A phenylalanine, set in a helix directly after another, is the most distinctive residue of this site on BPTI/Kunitz domain-containing protein 3 from Pinctada maxima. The target sequence, which may represent one domain of the protein, is: QFDPSKWFMGSNLGGLQGFGVLPARCLNYLEAGYSRGNRLPSHRFFFNSTSGNCEQFVYYGRGGNRNNFRDVFKCMKSCGCKQQRNGGVPCNPPSQPVVRYYYDTFTKLCNTFQHTGCGGNSNHFKDWNDCFFTCGNGFET

The starting design is a 90-residue helical minibinder: MTEEELERLFRGMNKTDDPVEAEYAARARQIGMELYRRTGNASGVIRAARELRRRSKDEDEREIYDLAEDNFEYYKSYDALRRRLERRRQ

Here is the predicted structure of the unmutated complex.
């Protein structure tokens, strides 16, 4: 569904002004919770900071932590869209870079960037509308 | 969007086989619409739902307010995209 993993080269990028620092809820480990009473297991999403993706898991209905979203778009708006853009890794076999969109938390706009087509994190989109729908918050026209 | 259109949107978003979750969703839609009538916009609902959740000590209420916030965050993005697409066609 979403492209794999987020991580940064250069350990100091997390401290740079103007880059989004991921909210604490996004850094919690996956907790599937427990069954109690008559609640049925359900599908939820969590942000996997290793992969850089919002991933589905089975939630047992009680407990857990705030890294638990009922739909992928909430997970993306809360976590995935706040990652620094990642241009991917070299493809094997090599391929031409493609133009993709990313959400910039500083400007609150979707902008273009070059992407290898391989790897990266979930803050990358094929067109502007997908980026804006997923990450945008209905700012002024 | 009309209230009927919003209800249909949120029902699609909230679909679930868990009867407890379905009850939370129905209450979240009701509370969200009440907040929408009072605030007039999605951002107002989101802020109000967050404050209600922050003040509540009841686990069920906190889930309901969280869902109401989620519904209107989704609508806010959906409505913004729809309006932008309409302008591009004109």
């Amino acid at each position: 569904q979403f492209d794999p993993s987020k991580w940064f080269m250069g350990s100091n990028l997390g401290g740079l002004q103007g880059f989004g620092v991921l909210p604490a809820r996004c850094l919690n480990y996956l907790e599937a919770g427990y069954s109690r009473g008559n609640r049925l297991p359900s599908h939820r999403f969590f942000f996997n900071s290793t992969s850089g993706n919002c991933e589905q898991f089975v939630y047992y209905g009680r407990g857990g932590n705030r890294n638990n979203f009922r739909d992928v778009f909430k997970c993306m708006k809360s976590c995935g869209c706040k990652q620094q853009r990642n241009g991917g890794v070299p493809c094997n076999p090599p391929s031409q870079p493609v133009v993709r969109y990313y959400y910039d938390t500083f400007t609150k706009l979707c902008n273009t960037f070059q992407h290898t087509g391989c790897g990266g994190n979930s803050n990358h989109f094929k067109d502007w509308n997908d980026c804006f729908f997923t990450c945008g918050n209905g700012f002024e026209t | 969007m009309t209230e009927e259109e919003l209800e249909r949107l949120f029902r699609g978003m909230n679909k679930t086989d868990d009867p407890v979750e379905a009850e939370y969703a129905a209450r979240a839609r009701q509370i969200g619409m009440e907040l929408y009538r009072r605030t007039g916009n999605a951002s107002g609902v989101i802020r109000a739902a967050r404050e209600l959740r922050r003040r509540s000590k009841d686990e069920d209420e906190r889930e309901i307010y969280d869902l109401a916030e989620d519904n209107f965050e989704y609508y806010k993005s959906y409505d913004a995209l729809r309006r932008r697409l309409e302008r591009r066609r004109q």

All structures and outcomes here are computed, and none comes from an assay. Each variant is made from, and compared with, the best design so far, called the incumbent. Swaps always refer to the binder, and target residues are identified as such.

## Variant 1

L67N and R84F alter helix 4. The starting design has no reliable placement on the target, so neither original residue has assignable contacts. The variant ranks worse, also lacks a reliable placement, and is discarded.

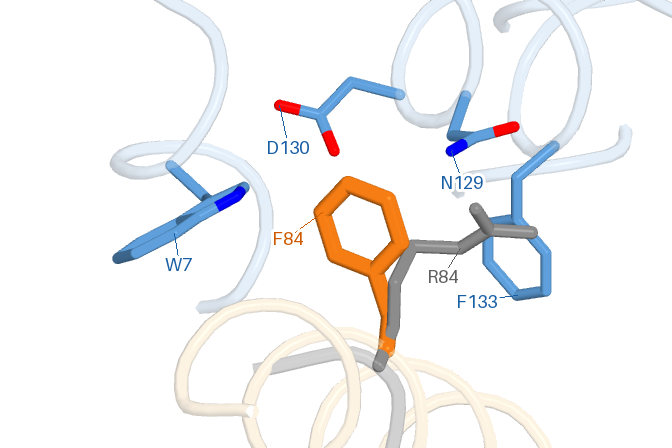
R84F with target W7, N129, D130 and F133, the old binder overlaid on the new pose (old side chain gray, new orange, target residues blue). In every panel, a dashed line is a polar contact in that particular model; the text follows the consensus of the predictions, so the two can differ.

## Variant 2

R83E reverses a charge in helix 4, where the arginine has no known partner. It underperforms in silico. Neither design docks convincingly, so no contact explains the loss.

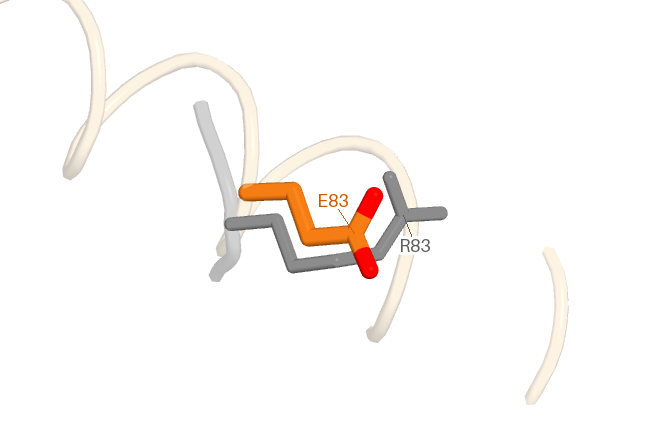
R83E in overlay, with no target residue near enough to draw.

## Variant 3

A80S adds a hydroxyl and R84V introduces a short, branched side chain, both at helix 4 positions with undefined contacts. By the model, this variant is less likely to bind. Its placement stays uncertain, and the two effects cannot be separated.

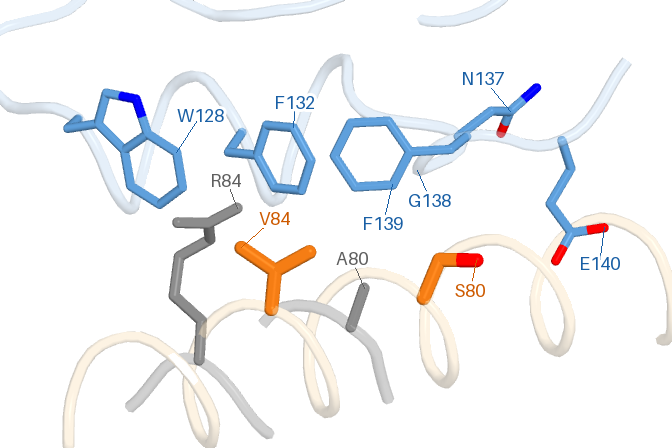
A80S and R84V with target W128, F132 and N137 through E140.

## Variant 4

E63Q, Y74I, R84Y and R87Y replace three charged residues and a tyrosine in helix 4, none with established contacts. The set ranks below the starting design and yields no dependable pose to interpret.

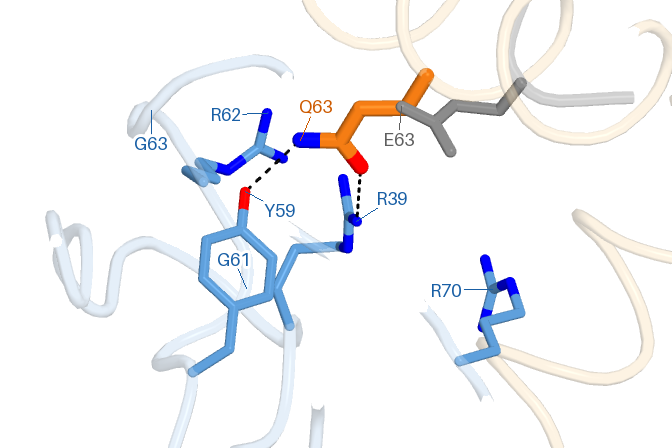
E63Q with target residues including R39, R62 and R70.

## Variant 5

L67W enlarges a hydrophobic side chain and E73Q neutralizes an acid, again in helix 4 and without known partners. The pair underperforms in silico. Docking remains unresolved, and the starting design is still the incumbent.

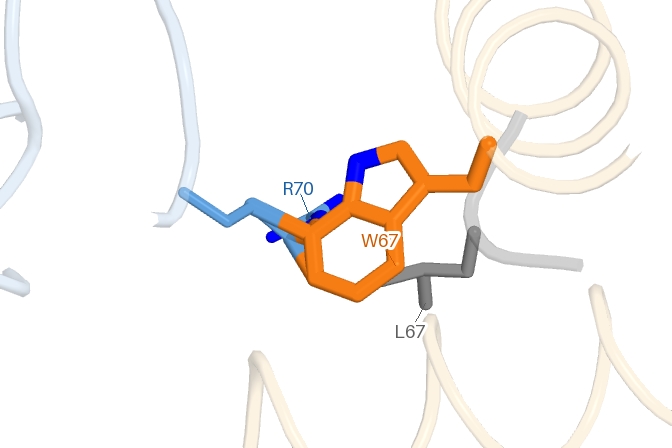
L67W with target R70.

## Variant 6

Y74F removes only the hydroxyl from a helix 4 tyrosine whose contacts are undefined. The modelled interface improves greatly, and this variant becomes the incumbent. The binder now adopts a defined pose, with F74 against target F73 and F133. A plausible reason is that these nonpolar rings accept a phenyl group more readily than a tyrosine, whose hydroxyl would need water or a hydrogen-bond partner.

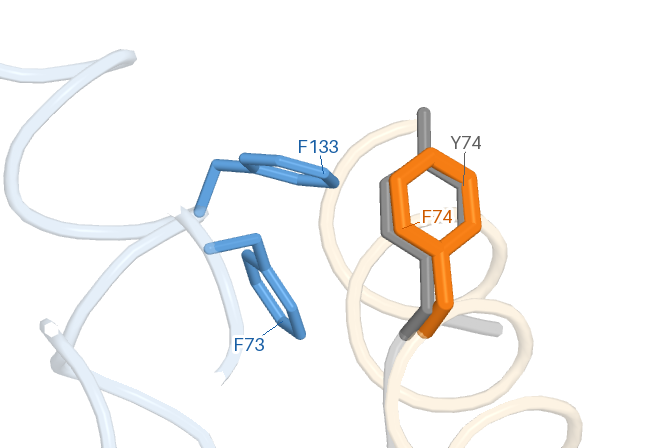
Y74F with target F73 and F133.

## Variant 7

E59N, D60N, L81T and L85R modify both ends of helix 4. At one end, E59 grazes target R62 and G63, and D60 forms a salt bridge with target R62. At the other, L81 rests on target N129, F132 and F133, and L85 just reaches target N129. The variant ranks far worse, and the defined pose is lost. Removing an ion pair and a hydrophobic contact could account for this, although no swap is isolated.

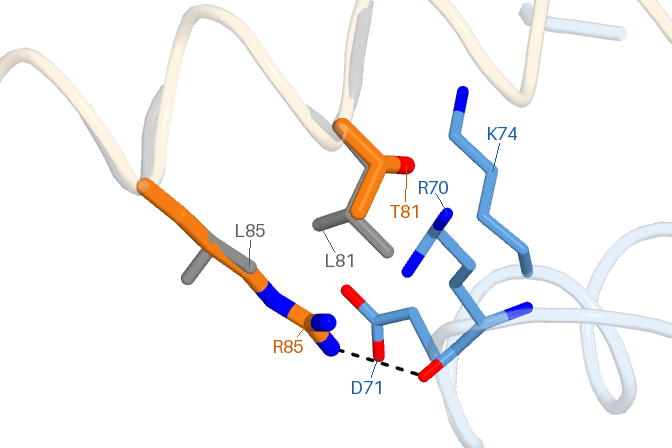
L81T and L85R in overlay, with target R70, D71 and K74.

## Variant 8

Y24R and M33L in helix 2 accompany L67N and L81F in helix 4. Y24 hydrogen-bonds to target R62, M33 has no persistent contact, L67 lies against target R70, and L81 meets target N129, F132 and F133. Binding is much less likely by the model, which no longer settles on a pose. An arginine facing target R62 may be repelled, but altered packing at 67 or 81 could matter as much.

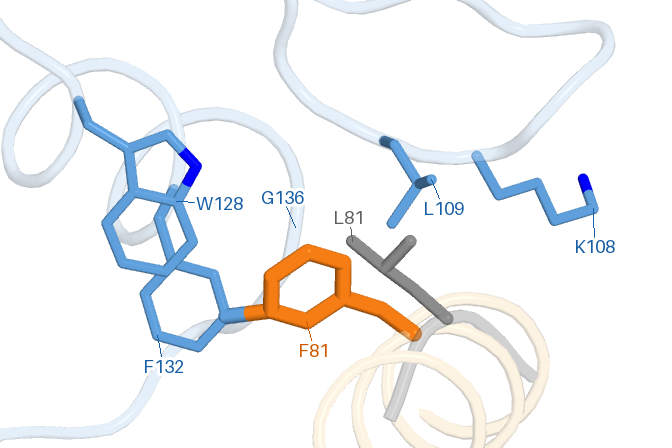
L81F in overlay, with target residues including W128 and F132.

## Variant 9

P19M replaces a helix 2 proline that touches target N38 and L40. The modelled interface deteriorates sharply, leaving no reliable placement. Proline restricts the backbone and often suits the start of a helix, so the flexible methionine may disturb how this segment meets the target loop.

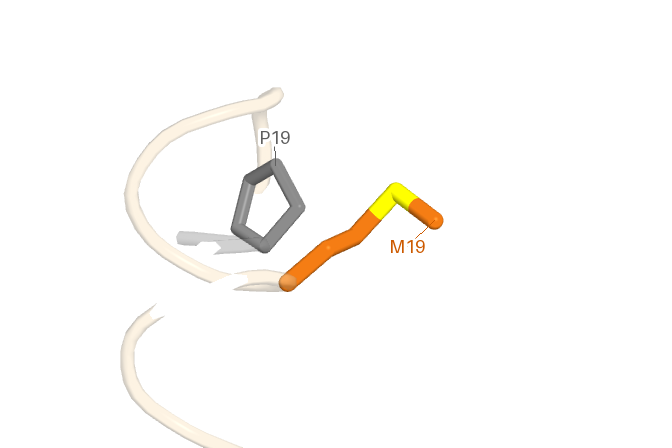
P19M in overlay, with no target residue within drawing range.

## Variant 10

V20E, I31E, S43D and D66E add three acids and lengthen another. In helix 2, V20 contacts target N38 and R39, while I31 has no steady partner. S43 in helix 3 brushes target E140, and D66 in helix 4 pairs with target R66. The variant underperforms badly in silico and cannot be placed with confidence. Added negative charge is apparently not sufficient, even against an arginine-rich surface.

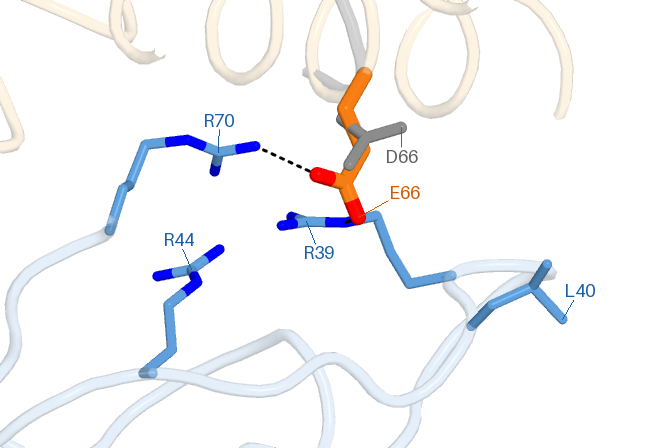
D66E in overlay, with target R39, L40, R44 and R70.

## Variant 11

A25R puts a long, cationic side chain in place of a helix 2 alanine that makes no lasting contact with the target. It ranks far below the incumbent, and the pose becomes uncertain. The contacts do not explain this result.

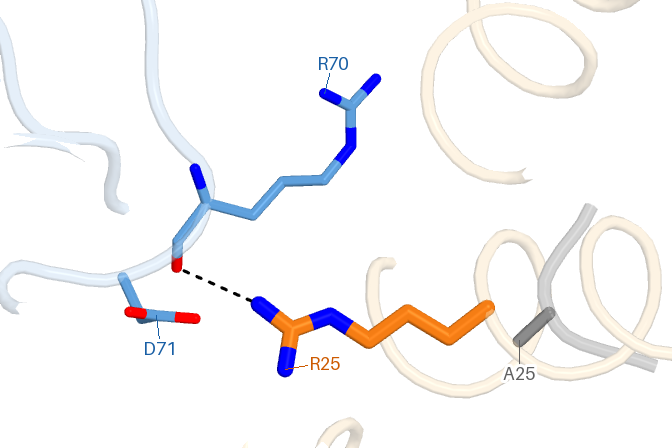
A25R with target R70 and D71.

## Variant 12

D66R reverses the charge that pairs with target R66, and L81F enlarges the leucine lying on target N129, F132 and F133. The model finds this variant much less likely to bind and gives no dependable pose. Repulsion between arginines is a reasonable explanation, but L81F, shared with variant 8, may also fit poorly.

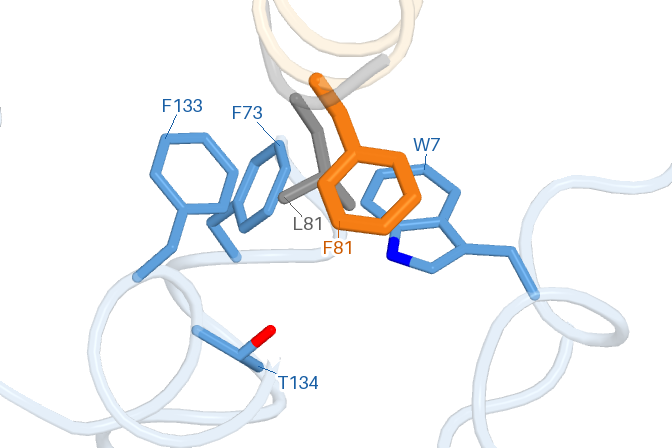
L81F in overlay, with target W7, F73, F133 and T134.

## Variant 13

R8E in helix 1, K57R in a loop, and N71L and R84H in helix 4 are made together. Of the old residues, only R84 consistently touches the target, at its W128 and F132. The variant slightly outperforms the incumbent in silico, and all four swaps are carried forward. H84 keeps the contact with target W128 but not F132, the other three positions remain uninvolved, and binder P19 loses target L40. These changes offer no clear reason for the small gain.

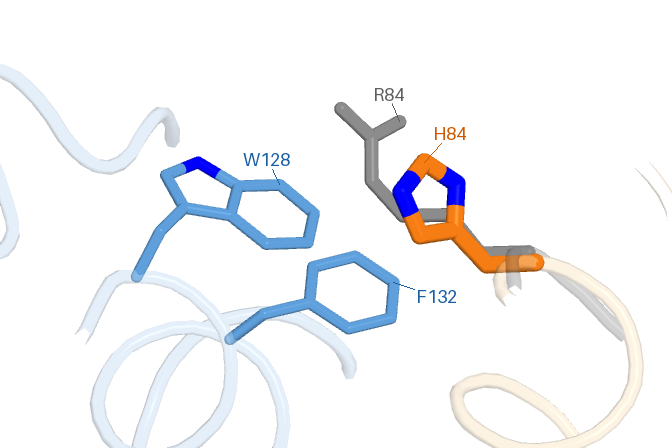
R84H in overlay, with target W128 and F132.

## Variant 14

E21G removes a helix 2 glutamate that forms salt bridges with target R39, R44 and R70. The modelled interface deteriorates severely, and no reliable pose survives. The carboxylate probably anchors the binder in this arginine cluster, and glycine may also weaken the helix.

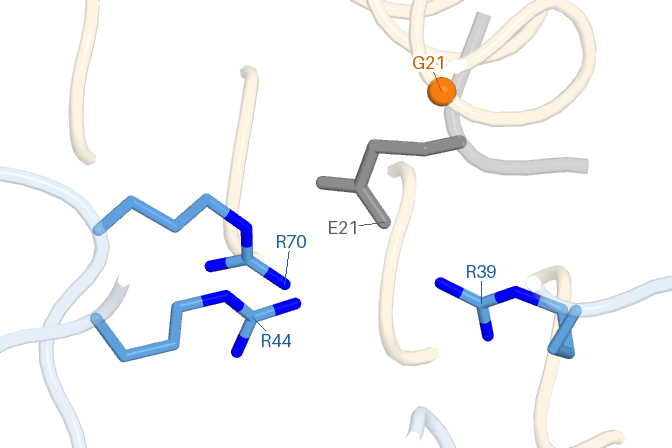
E21G with target R39, R44 and R70.

## Variant 15

N14Y in helix 1 is combined with A25R in helix 2. N14 only skims target R70, and A25 has no regular partner. The ranking is essentially unchanged, so the incumbent stays. Y14 lies against target R70 and D71 and hydrogen-bonds to the latter, while R25 makes no steady contact. Binder R47 gains a hydrogen bond to the backbone of target T141, and binder A80 and H84 reach target N137 and M9, respectively, but binder D66 loses a salt bridge to target R70. A25R is tolerated here, unlike in variant 11, perhaps because of Y14 or the swaps inherited from variant 13.

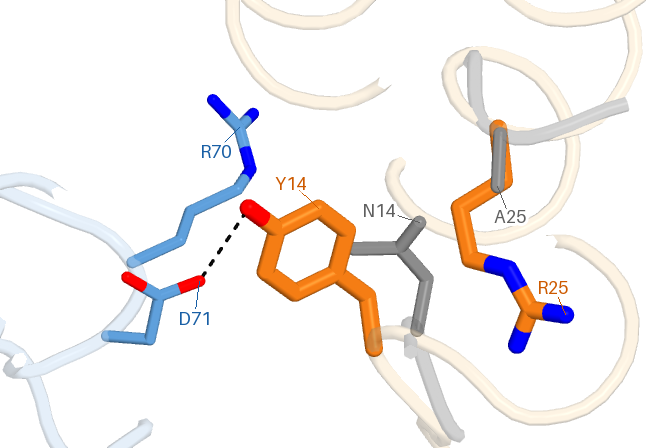
N14Y and A25R with target R70 and D71.

## Variant 16

V20I adds a carbon to the valine touching target N38 and R39, and L67I shifts the branch point of the leucine on target R70. The variant ranks slightly better and becomes the incumbent. Both isoleucines keep the same partners, while binder D66 loses its salt bridge to target R70. A marginally closer fit at either position could underlie the gain.

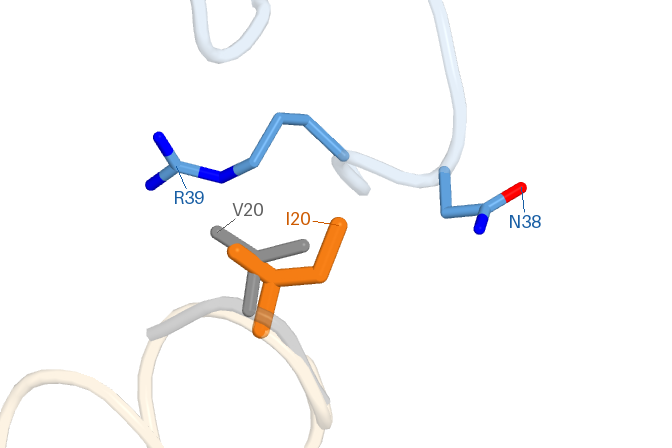
V20I with target N38 and R39.

## Variant 17

I20E places an acid where isoleucine sits against target N38 and R39. By the model, binding becomes far less likely. E20 touches only target R39, without forming a salt bridge, and the bridges from binder D18 to target R39 and from binder E21 to target R44 disappear. Binder D70 stops packing against target K74 and approaches the like-charged target D71. New contacts, from binder Y24 to target R39 and binder K76 to the backbone of target F139, do not compensate. An extra acid between binder D18 and E21 probably disrupts their pairing while sacrificing nonpolar contact.

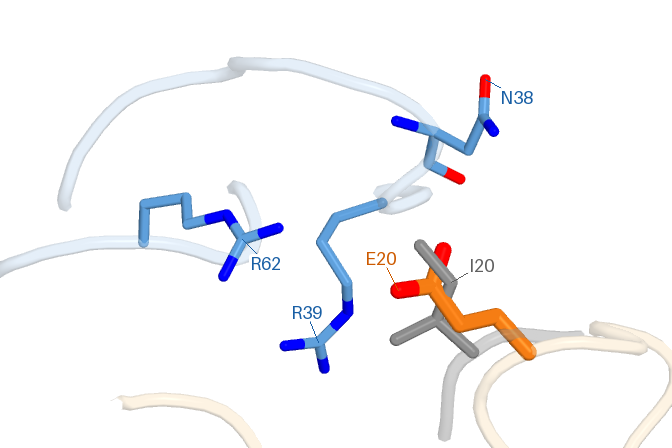
I20E with target N38, R39 and R62.

## Variant 18

The swaps are D18K, I20D, E63V and L81Q. Loop residue D18 lies on target R39 and L40 and pairs with that arginine, and I20 contacts target N38 and R39. In helix 4, E63 bridges to target R70, and L81 covers target N129, F132 and F133. The variant underperforms by a wide margin in silico and has no trustworthy pose. The loss may reflect the removed ion pairs, the polar replacements at 20 and 81, or both.

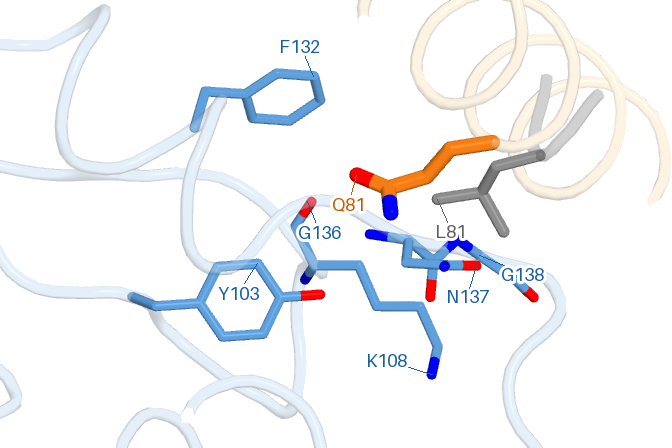
L81Q in overlay, with target residues including Y103, K108 and F132.

## Variant 19

I20T and E21Y change neighbors in helix 2, the first touching target N38 and R39, the second bridging target R39, R44 and R70. The modelled interface deteriorates greatly. T20 hydrogen-bonds to target N38, but Y21 scarcely reaches target R70. Binder D18 loses its bridge to target R39, and binder D70 its packing against target K74. Binder E63 now pairs with target R39, and binder S43 and R47 engage target E140, without offsetting the losses. Removal of the glutamate is a likely cause, consistent with variant 14, though I20T may contribute.

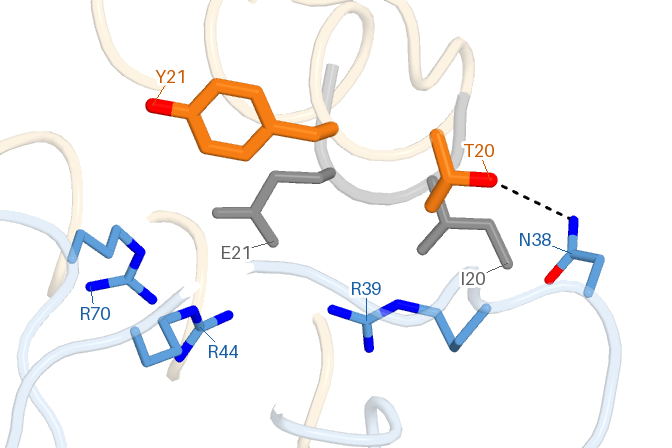
I20T and E21Y with target N38, R39, R44 and R70.

## Final design

The best design is variant 16, which ranks far above the start and carries R8E, V20I, K57R, L67I, N71L, Y74F and R84H. Its interface is predicted with confidence, and its sequence is: MTEEELEELFRGMNKTDDPIEAEYAARARQIGMELYRRTGNASGVIRAARELRRRSRDEDEREIYDIAEDLFEFYKSYDALRRHLERRRQ

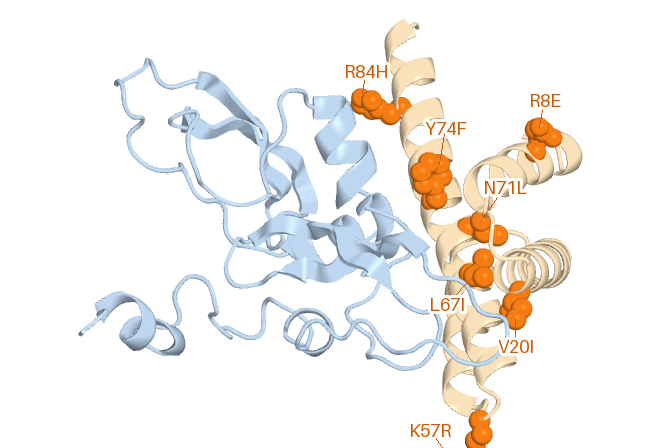
The final complex, with the target pale blue, the binder pale orange and side chains that differ from the start as orange spheres.

## What the predictions favor

The predictions favor nonpolar side chains from helix 4 on the target's aromatic patch. The clearest case is phenylalanine rather than tyrosine at binder position 74, against target F73 and F133. Binder S77, Y78, A80, L81 and H84 extend this contact across target F133, F132 and W128, and the serine also hydrogen-bonds to target K77 and the backbone of target F133. Leucine appears preferable at 81, although its replacements all come with other swaps.

Against the target's basic residues, the model favors precisely placed acids. Binder E21, engaging target R39, R44 and R70, has the most direct support. Binder D18, D60, E63 and D66 pair with target R39, R62, R70 and R66, respectively, and binder E69, D70 and E73 all pair with target K74. The acidic target E140 is met by binder K76 and S43. Branched aliphatic residues suit binder positions 20 and 67, where they lie against target arginines, and proline is preferred to methionine at 19.

The predictions argue against removing the carboxylate at binder position 21 or adding one at 20. Less directly, they disfavor neutralizing or reversing the acids at 18, 60, 63 and 66, and placing polar residues at 67 or 81.